A leucine stands out from a helix on the surface of ribosomal protein uL22 from the Microgenomates group, with two lysines on one side and a glutamate on the other. This site is the target of a 68-residue helical minibinder.

Target sequence: MTEITAYSKYIRISPKKVRLVAETIAGLSPIAALQQLAFLKKGAAQLVAETLKSAIANAENNLKIKKEDLKIKTIEIGEGPRLKRWRAVARGAAHPYKRRTSHIKVILEEIEKGKEKTRGSESKS

Starting binder sequence: GDEGDTEEDLEEMRPILKPLMMVIVPESRDPRKSYLLRLRYLKELARARSLRQMRDIIRRFRAAVAAQ

Modelled complex:
């Protein structure tokens, strides 16, 4: 089994949010997942999509594996550093808070094509 | 410090997760069963009060989809 990886580090979205997206799409093919995430174009979905796209490109360019021959093995989410931020509150005041960051690792693997899809057989020949 | 999940966090995630939950159901011998399963878990997602609850809902949903 060949594993293909891609990383995105220091993503300015909390690990909880990124994990929700990653776990939701873990059962899809990489192509289907990429299409759905790219369509959303929002926050955590966009960031997971970009990392997934990089992993697919690595497989195609470096290992010459077709994207339809890939499956998502896992998407690992790590905690990154917390960043100090300010938010506006009532009456124009600003309050400090810490924004969490994440690291995304997408791991793909090649599907073994040991079985052909069952062909339709014409039973009346 | 750390902050608990806010309503803004939940409102951010629902519109991302809902469409994804609609598409992750594999082809099933019983499409009506798959549709009803999806509606059940989307209803739970709408009522979730934390990101941890959302994660638990998604994990249960995916397990239920895999079992059908």
């Amino acid at each position: 089994m060949t594993e293909i990886t891609a990383y995105s580090k220091y993503i300015r979205i909390s690990p909880k949010k990124v994990r929700l997206v990653a776990e939701t799409i873990a059962g899809l093919s990489p192509i289907a997942a990429l299409q759905q995430l790219a369509f959303l174009k929002k926050g955590a979905a966009q960031l997971v999509a970009e990392t997934l796209k990089s992993a697919i490109a690595n497989a195609e360019n470096n290992l010459k594996i077709k994207k339809e021959d890939l499956k998502i093995k896992t998407i690992e989410i790590g905690e990154g550093p917390r960043l100090k931020r300010w938010r506006a509150v009532a009456r124009g005041a600003a309050h400090p808070y810490k924004r969490r960051t994440s690291h995304i690792k997408v791991i793909l693997e090649e599907i073994e094509k040991g079985k052909e899809k069952t062909r339709g057989s014409e039973s009346k020949s | 410090g750390d902050e608990g999940d806010t309503e803004e966090d939940l409102e951010e995630m629902r519109p991302i997760l809902k469409p994804l939950m609609m598409v992750i159901v594999p082809e099933s011998r019983d499409p009506r069963k798959s549709y009803l399963l999806r509606l059940r878990y989307l209803k739970e997602l709408a009522r979730a009060r934390s990101l941890r609850q959302m994660r638990d809902i998604i994990r249960r949903f995916r397990a239920a989809v895999a079992a059908q």

The leucine is target L20, flanked by K16, K17 and E23, and the site extends past T24 to a second helix carrying Q36, L37 and L40. The binder meets it mainly with its first and third helices. Every structure and outcome described here comes from computation, and none from experiment. Each variant is compared with the parent sequence, the best design up to that point, and substitutions always refer to the binder.

## Variant 1: E3D and V23F

With E3D and V23F, the variant scores level with the parent sequence, which is kept. Position 3, in the opening loop, finds no lasting partner with either acid. On the first helix, F23 rests against target Q36 as valine did, so the ring seems to fit without adding much.

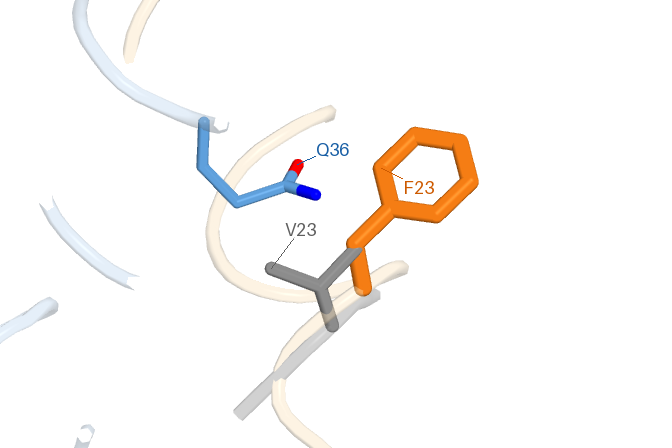
V23F beside target Q36, with the old side chain in gray, the new one in orange and the target in blue. Dashes in these pictures mark polar contacts in a single prediction; some don't hold up in repeat predictions, and the text doesn't count them.

## Variant 2: D5Q and L20R

D5Q with L20R scores far below the parent sequence, and no reliable complex is predicted. Binder D5 had formed a salt bridge with target K16, while binder L20 lay among target T24, I25, L37 and L40. Removing an ion pair and placing a charge in a largely nonpolar patch could each be costly.

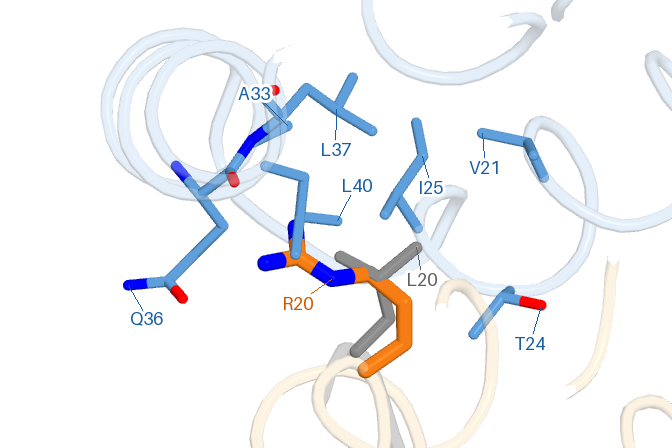
L20R, overlaid on the parent's pose, among target T24, I25, L37 and L40.

## Variant 3: R55Q and I58E

The third-helix pair R55Q and I58E also falls far below the parent sequence, leaving the binder's placement uncertain. Binder R55 had lain along target L20 and paired with E23, and binder I58 had covered target T24. Trading a cation for a neutral group and a hydrocarbon for an acid probably suits the neighborhood of target E23 poorly.

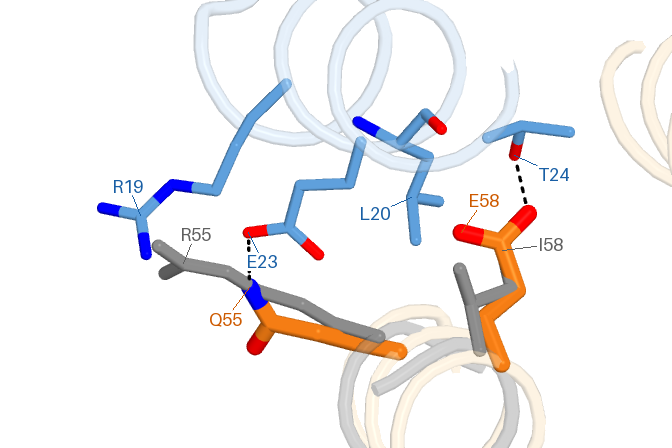
R55Q and I58E with target R19, L20, E23 and T24.

## Variant 4: M13L and M54V

M13L and M54V together score far below the parent sequence. No dependable binding arrangement emerges. Both methionines had touched target L20, and binder M13 also met target K17. The replacements remain hydrophobic, so the loss may reflect the poorer reach and flexibility of branched side chains.

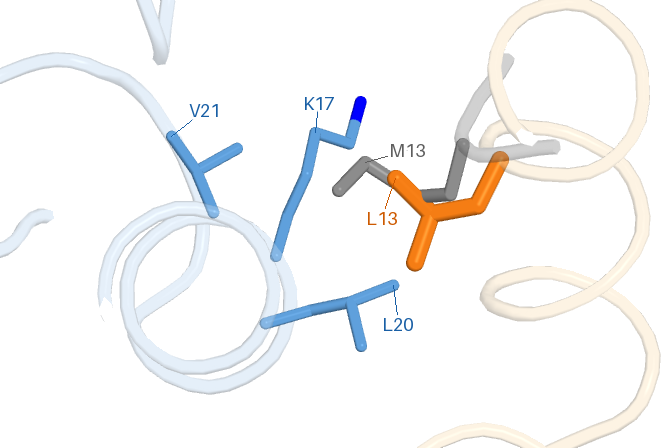
M13L near target K17, L20 and V21.

## Variant 5: D5E and I58Q

Combining D5E and I58Q gives a score far below that of the parent sequence, with no well-defined complex. Glutamate retains the charge that paired with target K16, whereas glutamine puts a polar amide where isoleucine covered target T24. The latter is the likelier cause, though neither is tested alone.

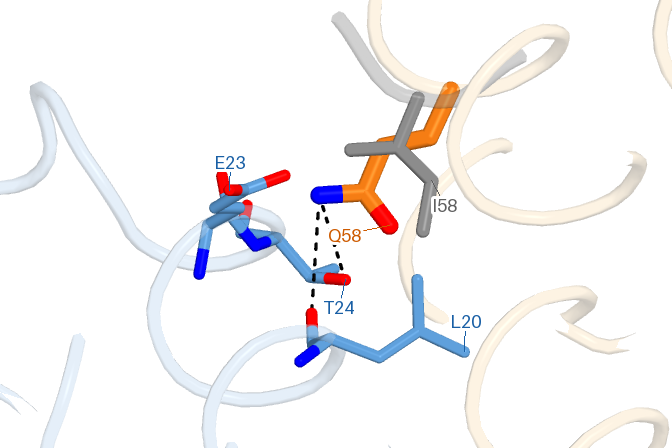
I58Q facing target L20, E23 and T24.

## Variant 6: I16E and L51V

The variant carrying I16E and L51V scores far below the parent sequence and cannot be placed with confidence. Binder I16 had leaned on target K42, and binder L51 on target K16, K17 and L20. A lysine's stem is a hydrocarbon surface, and an acid or a shorter valine may cover such surfaces less well.

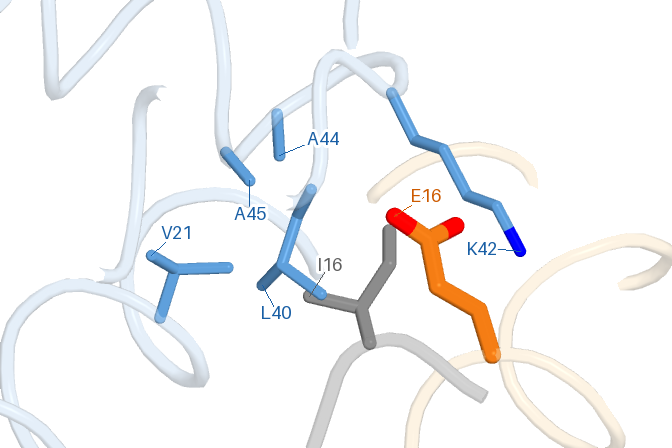
I16E, overlaid on the parent's pose, near target V21, L40, K42 and A45.

## Variant 7: E3R and L20F

E3R with L20F scores below the parent sequence. Binder R3 only grazes target K16. Binder F20 keeps target T24 and gains Q36 but loses leucine's contacts with I25, L37 and L40, suggesting that the ring cannot settle into the same hollow.

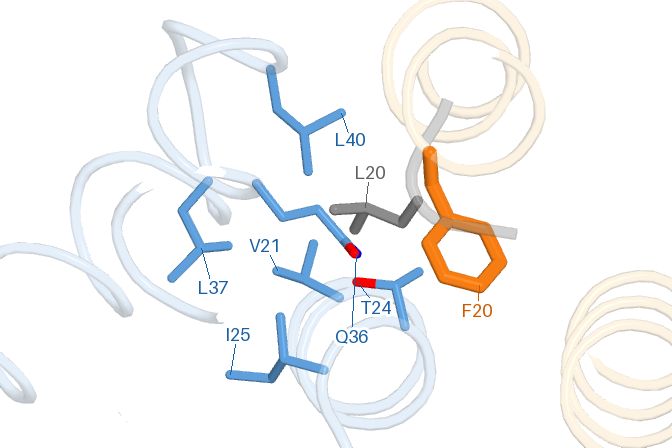
L20F among target T24, I25, Q36, L37 and L40.

## Variant 8: G4D and R62K

G4D and R62K lift the score above that of the parent sequence, and both are carried forward. Binder D4, like the glycine before it, has no stable target partner. On the third helix, K62 keeps arginine's hydrogen bond to the backbone of target E23. These contacts leave the gain unexplained.

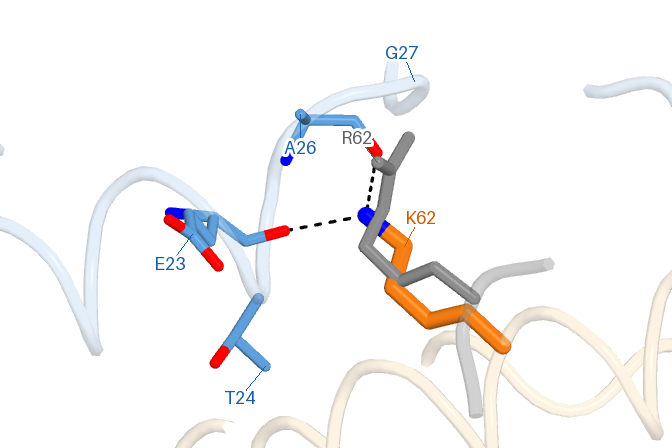
R62K beside target E23, T24, A26 and G27.

## Variant 9: L20F and I58S

Paired with I58S, L20F scores far below the new parent sequence. Binder F20 only brushes target T24 and Q36, and binder S58 hardly reaches T24. Binder V23, I24 and M54 also lose their contacts with target Q36, L28 and L20, respectively, as though both helices were seated less snugly.

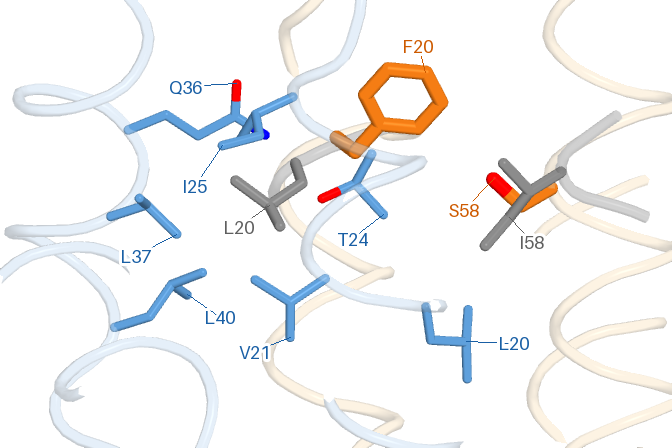
L20F and I58S around target T24, I25, Q36, L37 and L40.

## Variant 10: E12L and R55E

E12L plus R55E lands far below the parent sequence, without a trustworthy model of the complex. Binder E12 had formed a salt bridge with target K17, and binder R55 another with target E23. Leucine cannot make the first, and glutamate would be expected to turn the second into a repulsion.

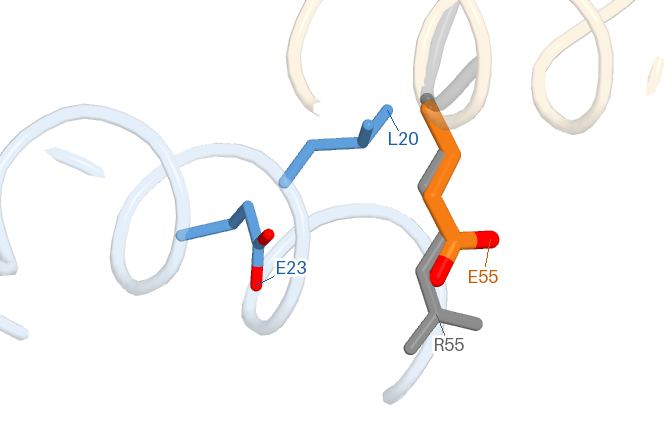
R55E opposite target L20 and E23.

## Variant 11: E12S and I16A

Shortening two first-helix side chains, through E12S and I16A, yields a score far below that of the parent sequence. The binding mode is unresolved. Serine lacks the charge that paired with target K17, and alanine lacks the bulk that met target K42. Either loss could matter.

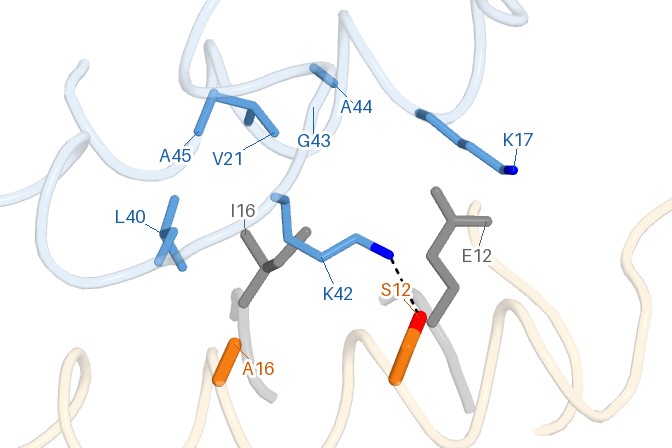
I16A and E12S near target K17, V21, L40 and K42.

## Variant 12: D9E and K62P

D9E with K62P scores far below the parent sequence. Binder E9 preserves the salt bridge to target K17, but P62 loses the hydrogen bond to the target E23 backbone. Binder L20 also parts from target I25 and L37. Proline is the more plausible cause, since it donates no hydrogen bond and tends to disrupt helices.

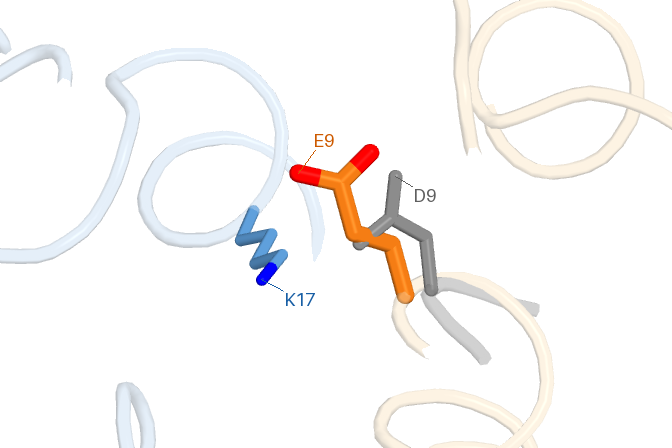
D9E next to target K17.

## Variant 13: L17H and L20D

L17H and L20D put the variant far below the parent sequence, and the model finds no convincing fit. Binder L17 had touched target L20, and binder L20 had filled the patch around target I25 and L37. Burying polar groups at either place probably costs hydration with little in return.

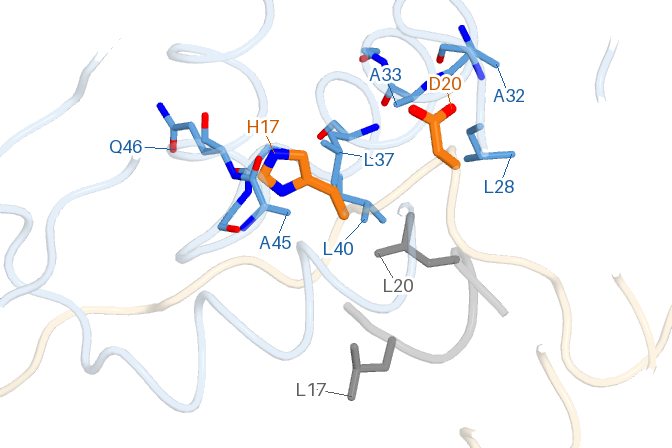
L20D and L17H, overlaid on the parent's pose, with target L28, A33, L37 and L40.

## Variant 14: I16N and V23I

The score with I16N and V23I is far below that of the parent sequence. The binder moves: N16 leaves target K42 to hydrogen-bond with the K41 backbone, and I23 meets target F39 in place of Q36. Binder D4 gains a salt bridge to target R100, but binder L20 loses target I25 and L37. The new polar contacts apparently cannot replace that nonpolar fit.

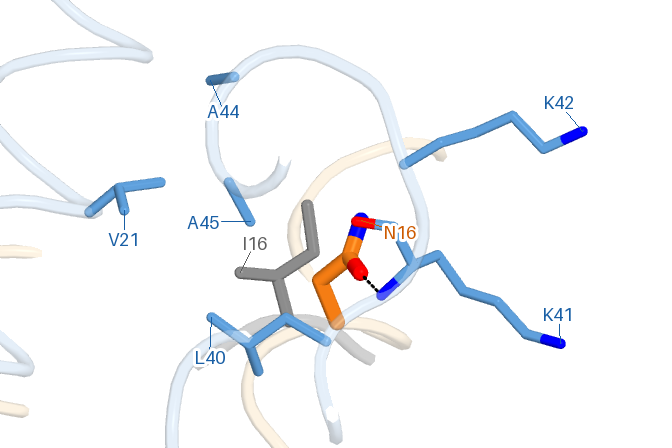
I16N near target L40, K41 and K42.

## Variant 15: P15T and R38Y

P15T with R38Y scores above the parent sequence, and both substitutions are carried forward. Binder P15 had skimmed target L40 and K42, and T15 skims only L40. Position 38, on the second helix, has no steady target contact before or after. Binder I16 gains target L40 and A45 and binder V23 gains target L28, while binder L20 gives up target T24 and L40. Removing a proline may let the first helix settle differently, but the two effects cannot be separated.

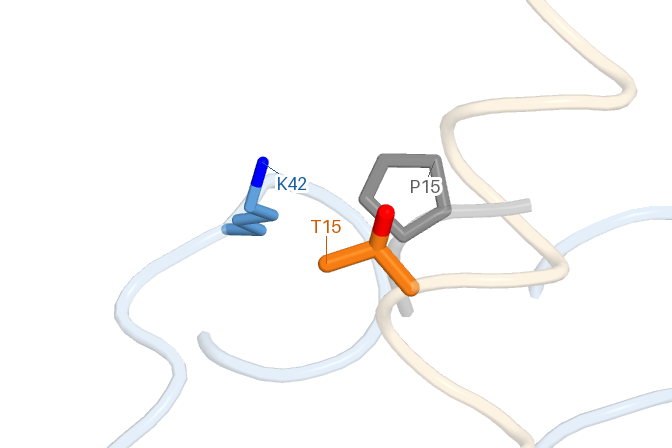
P15T beside target K42.

## Variant 16: I16L and R59M

I16L and R59M score about the same as the updated parent sequence and are not adopted. Binder L16 keeps target L40 and exchanges A45 for K42, so a similarly sized hydrocarbon seems acceptable here. Binder M59 loses arginine's salt bridge to target E23, a loss that is either minor or offset elsewhere.

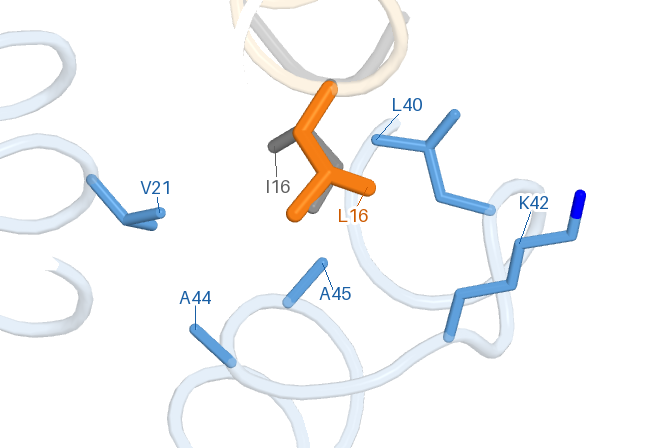
I16L among target V21, L40, K42 and A45.

## Variant 17: E12F and L20H

With E12F and L20H, the score drops far below that of the parent sequence. The binder repositions, and F12 trades the salt bridge with target K17 for nonpolar contact with K17, L20, V21 and K42. Binder H20 hydrogen-bonds to target Q36 and the T24 backbone but leaves I25 and L37. The added contacts seem a poor exchange for the ion pair and the leucine's fit.

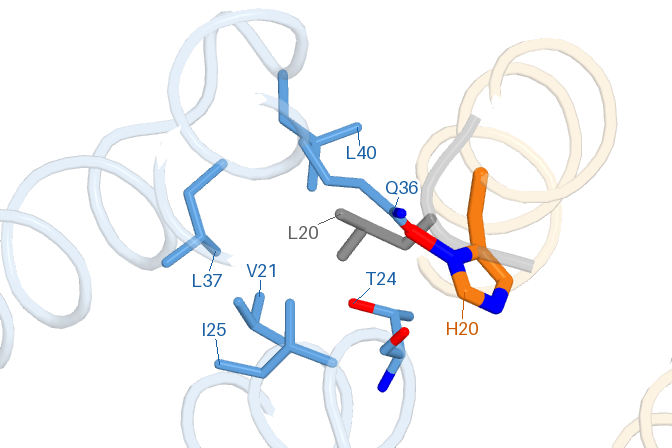
L20H among target T24, I25, Q36 and L37.

## Variant 18: L51I and M54I

L51I together with M54I scores below the parent sequence. Binder I51 still touches target K16 but loses target L20, which binder I54 continues to meet. Branching close to the backbone may limit how well these side chains enclose the target leucine.

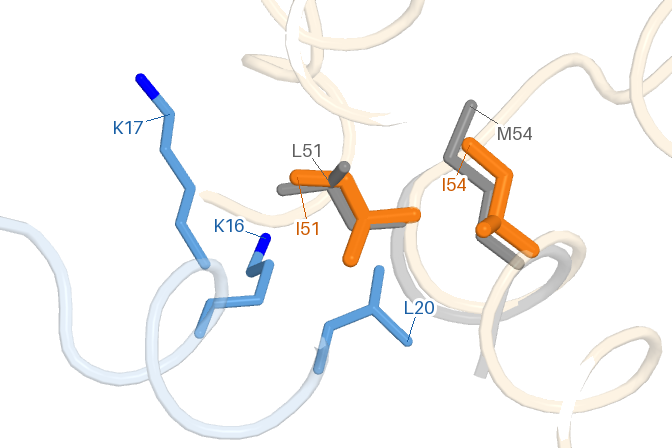
L51I and M54I against target K16, K17 and L20.

## What the target asks of a binder

The best design is variant 15, which carries G4D, P15T, R38Y and R62K. It scores far above the starting binder, and its interface is predicted with confidence.

Final binder sequence: GDEDDTEEDLEEMRTILKPLMMVIVPESRDPRKSYLLYLRYLKELARARSLRQMRDIIRRFKAAVAAQ

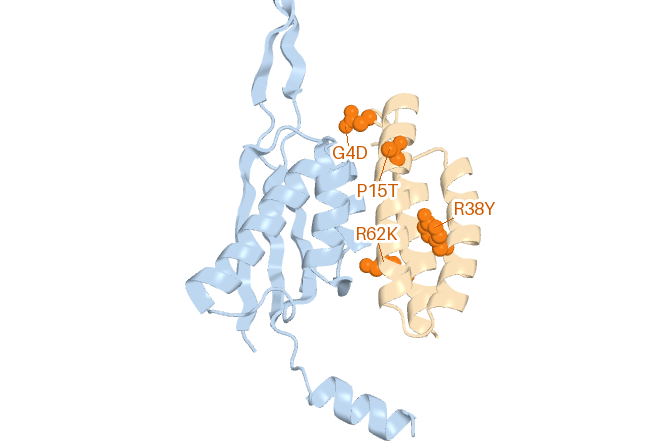
The final complex, with the target in pale blue, the binder in pale orange and side chains that differ from the start as orange spheres.

Because substitutions come in pairs, the preferences at single positions are inferences. The predictions favor a hydrophobic collar around target L20, formed by binder M13, L17, L51 and M54 with the stem of R55. They favor leucine at binder position 20, against target I25 and L37, where every variant with a charged or aromatic replacement scores lower. Binder position 16 suits isoleucine or leucine near target L40, and position 58 suits isoleucine over target T24. Position 23, by target Q36, accommodates valine or phenylalanine.

Complementary charges border this core. In the final model, binder D2 and D5 pair with target K16, D9 and E12 with K17, and E3 and D4 with R100. Binder R59 pairs with target E23, although it appears replaceable, and binder K62 hydrogen-bonds to the target backbone at E23, T24 and A26.

The predictions disfavor polar or very small residues at the hydrophobic positions, valine or isoleucine at binder positions 51 and 54, loss of the acid at position 12, acids facing target E23, and proline at position 62.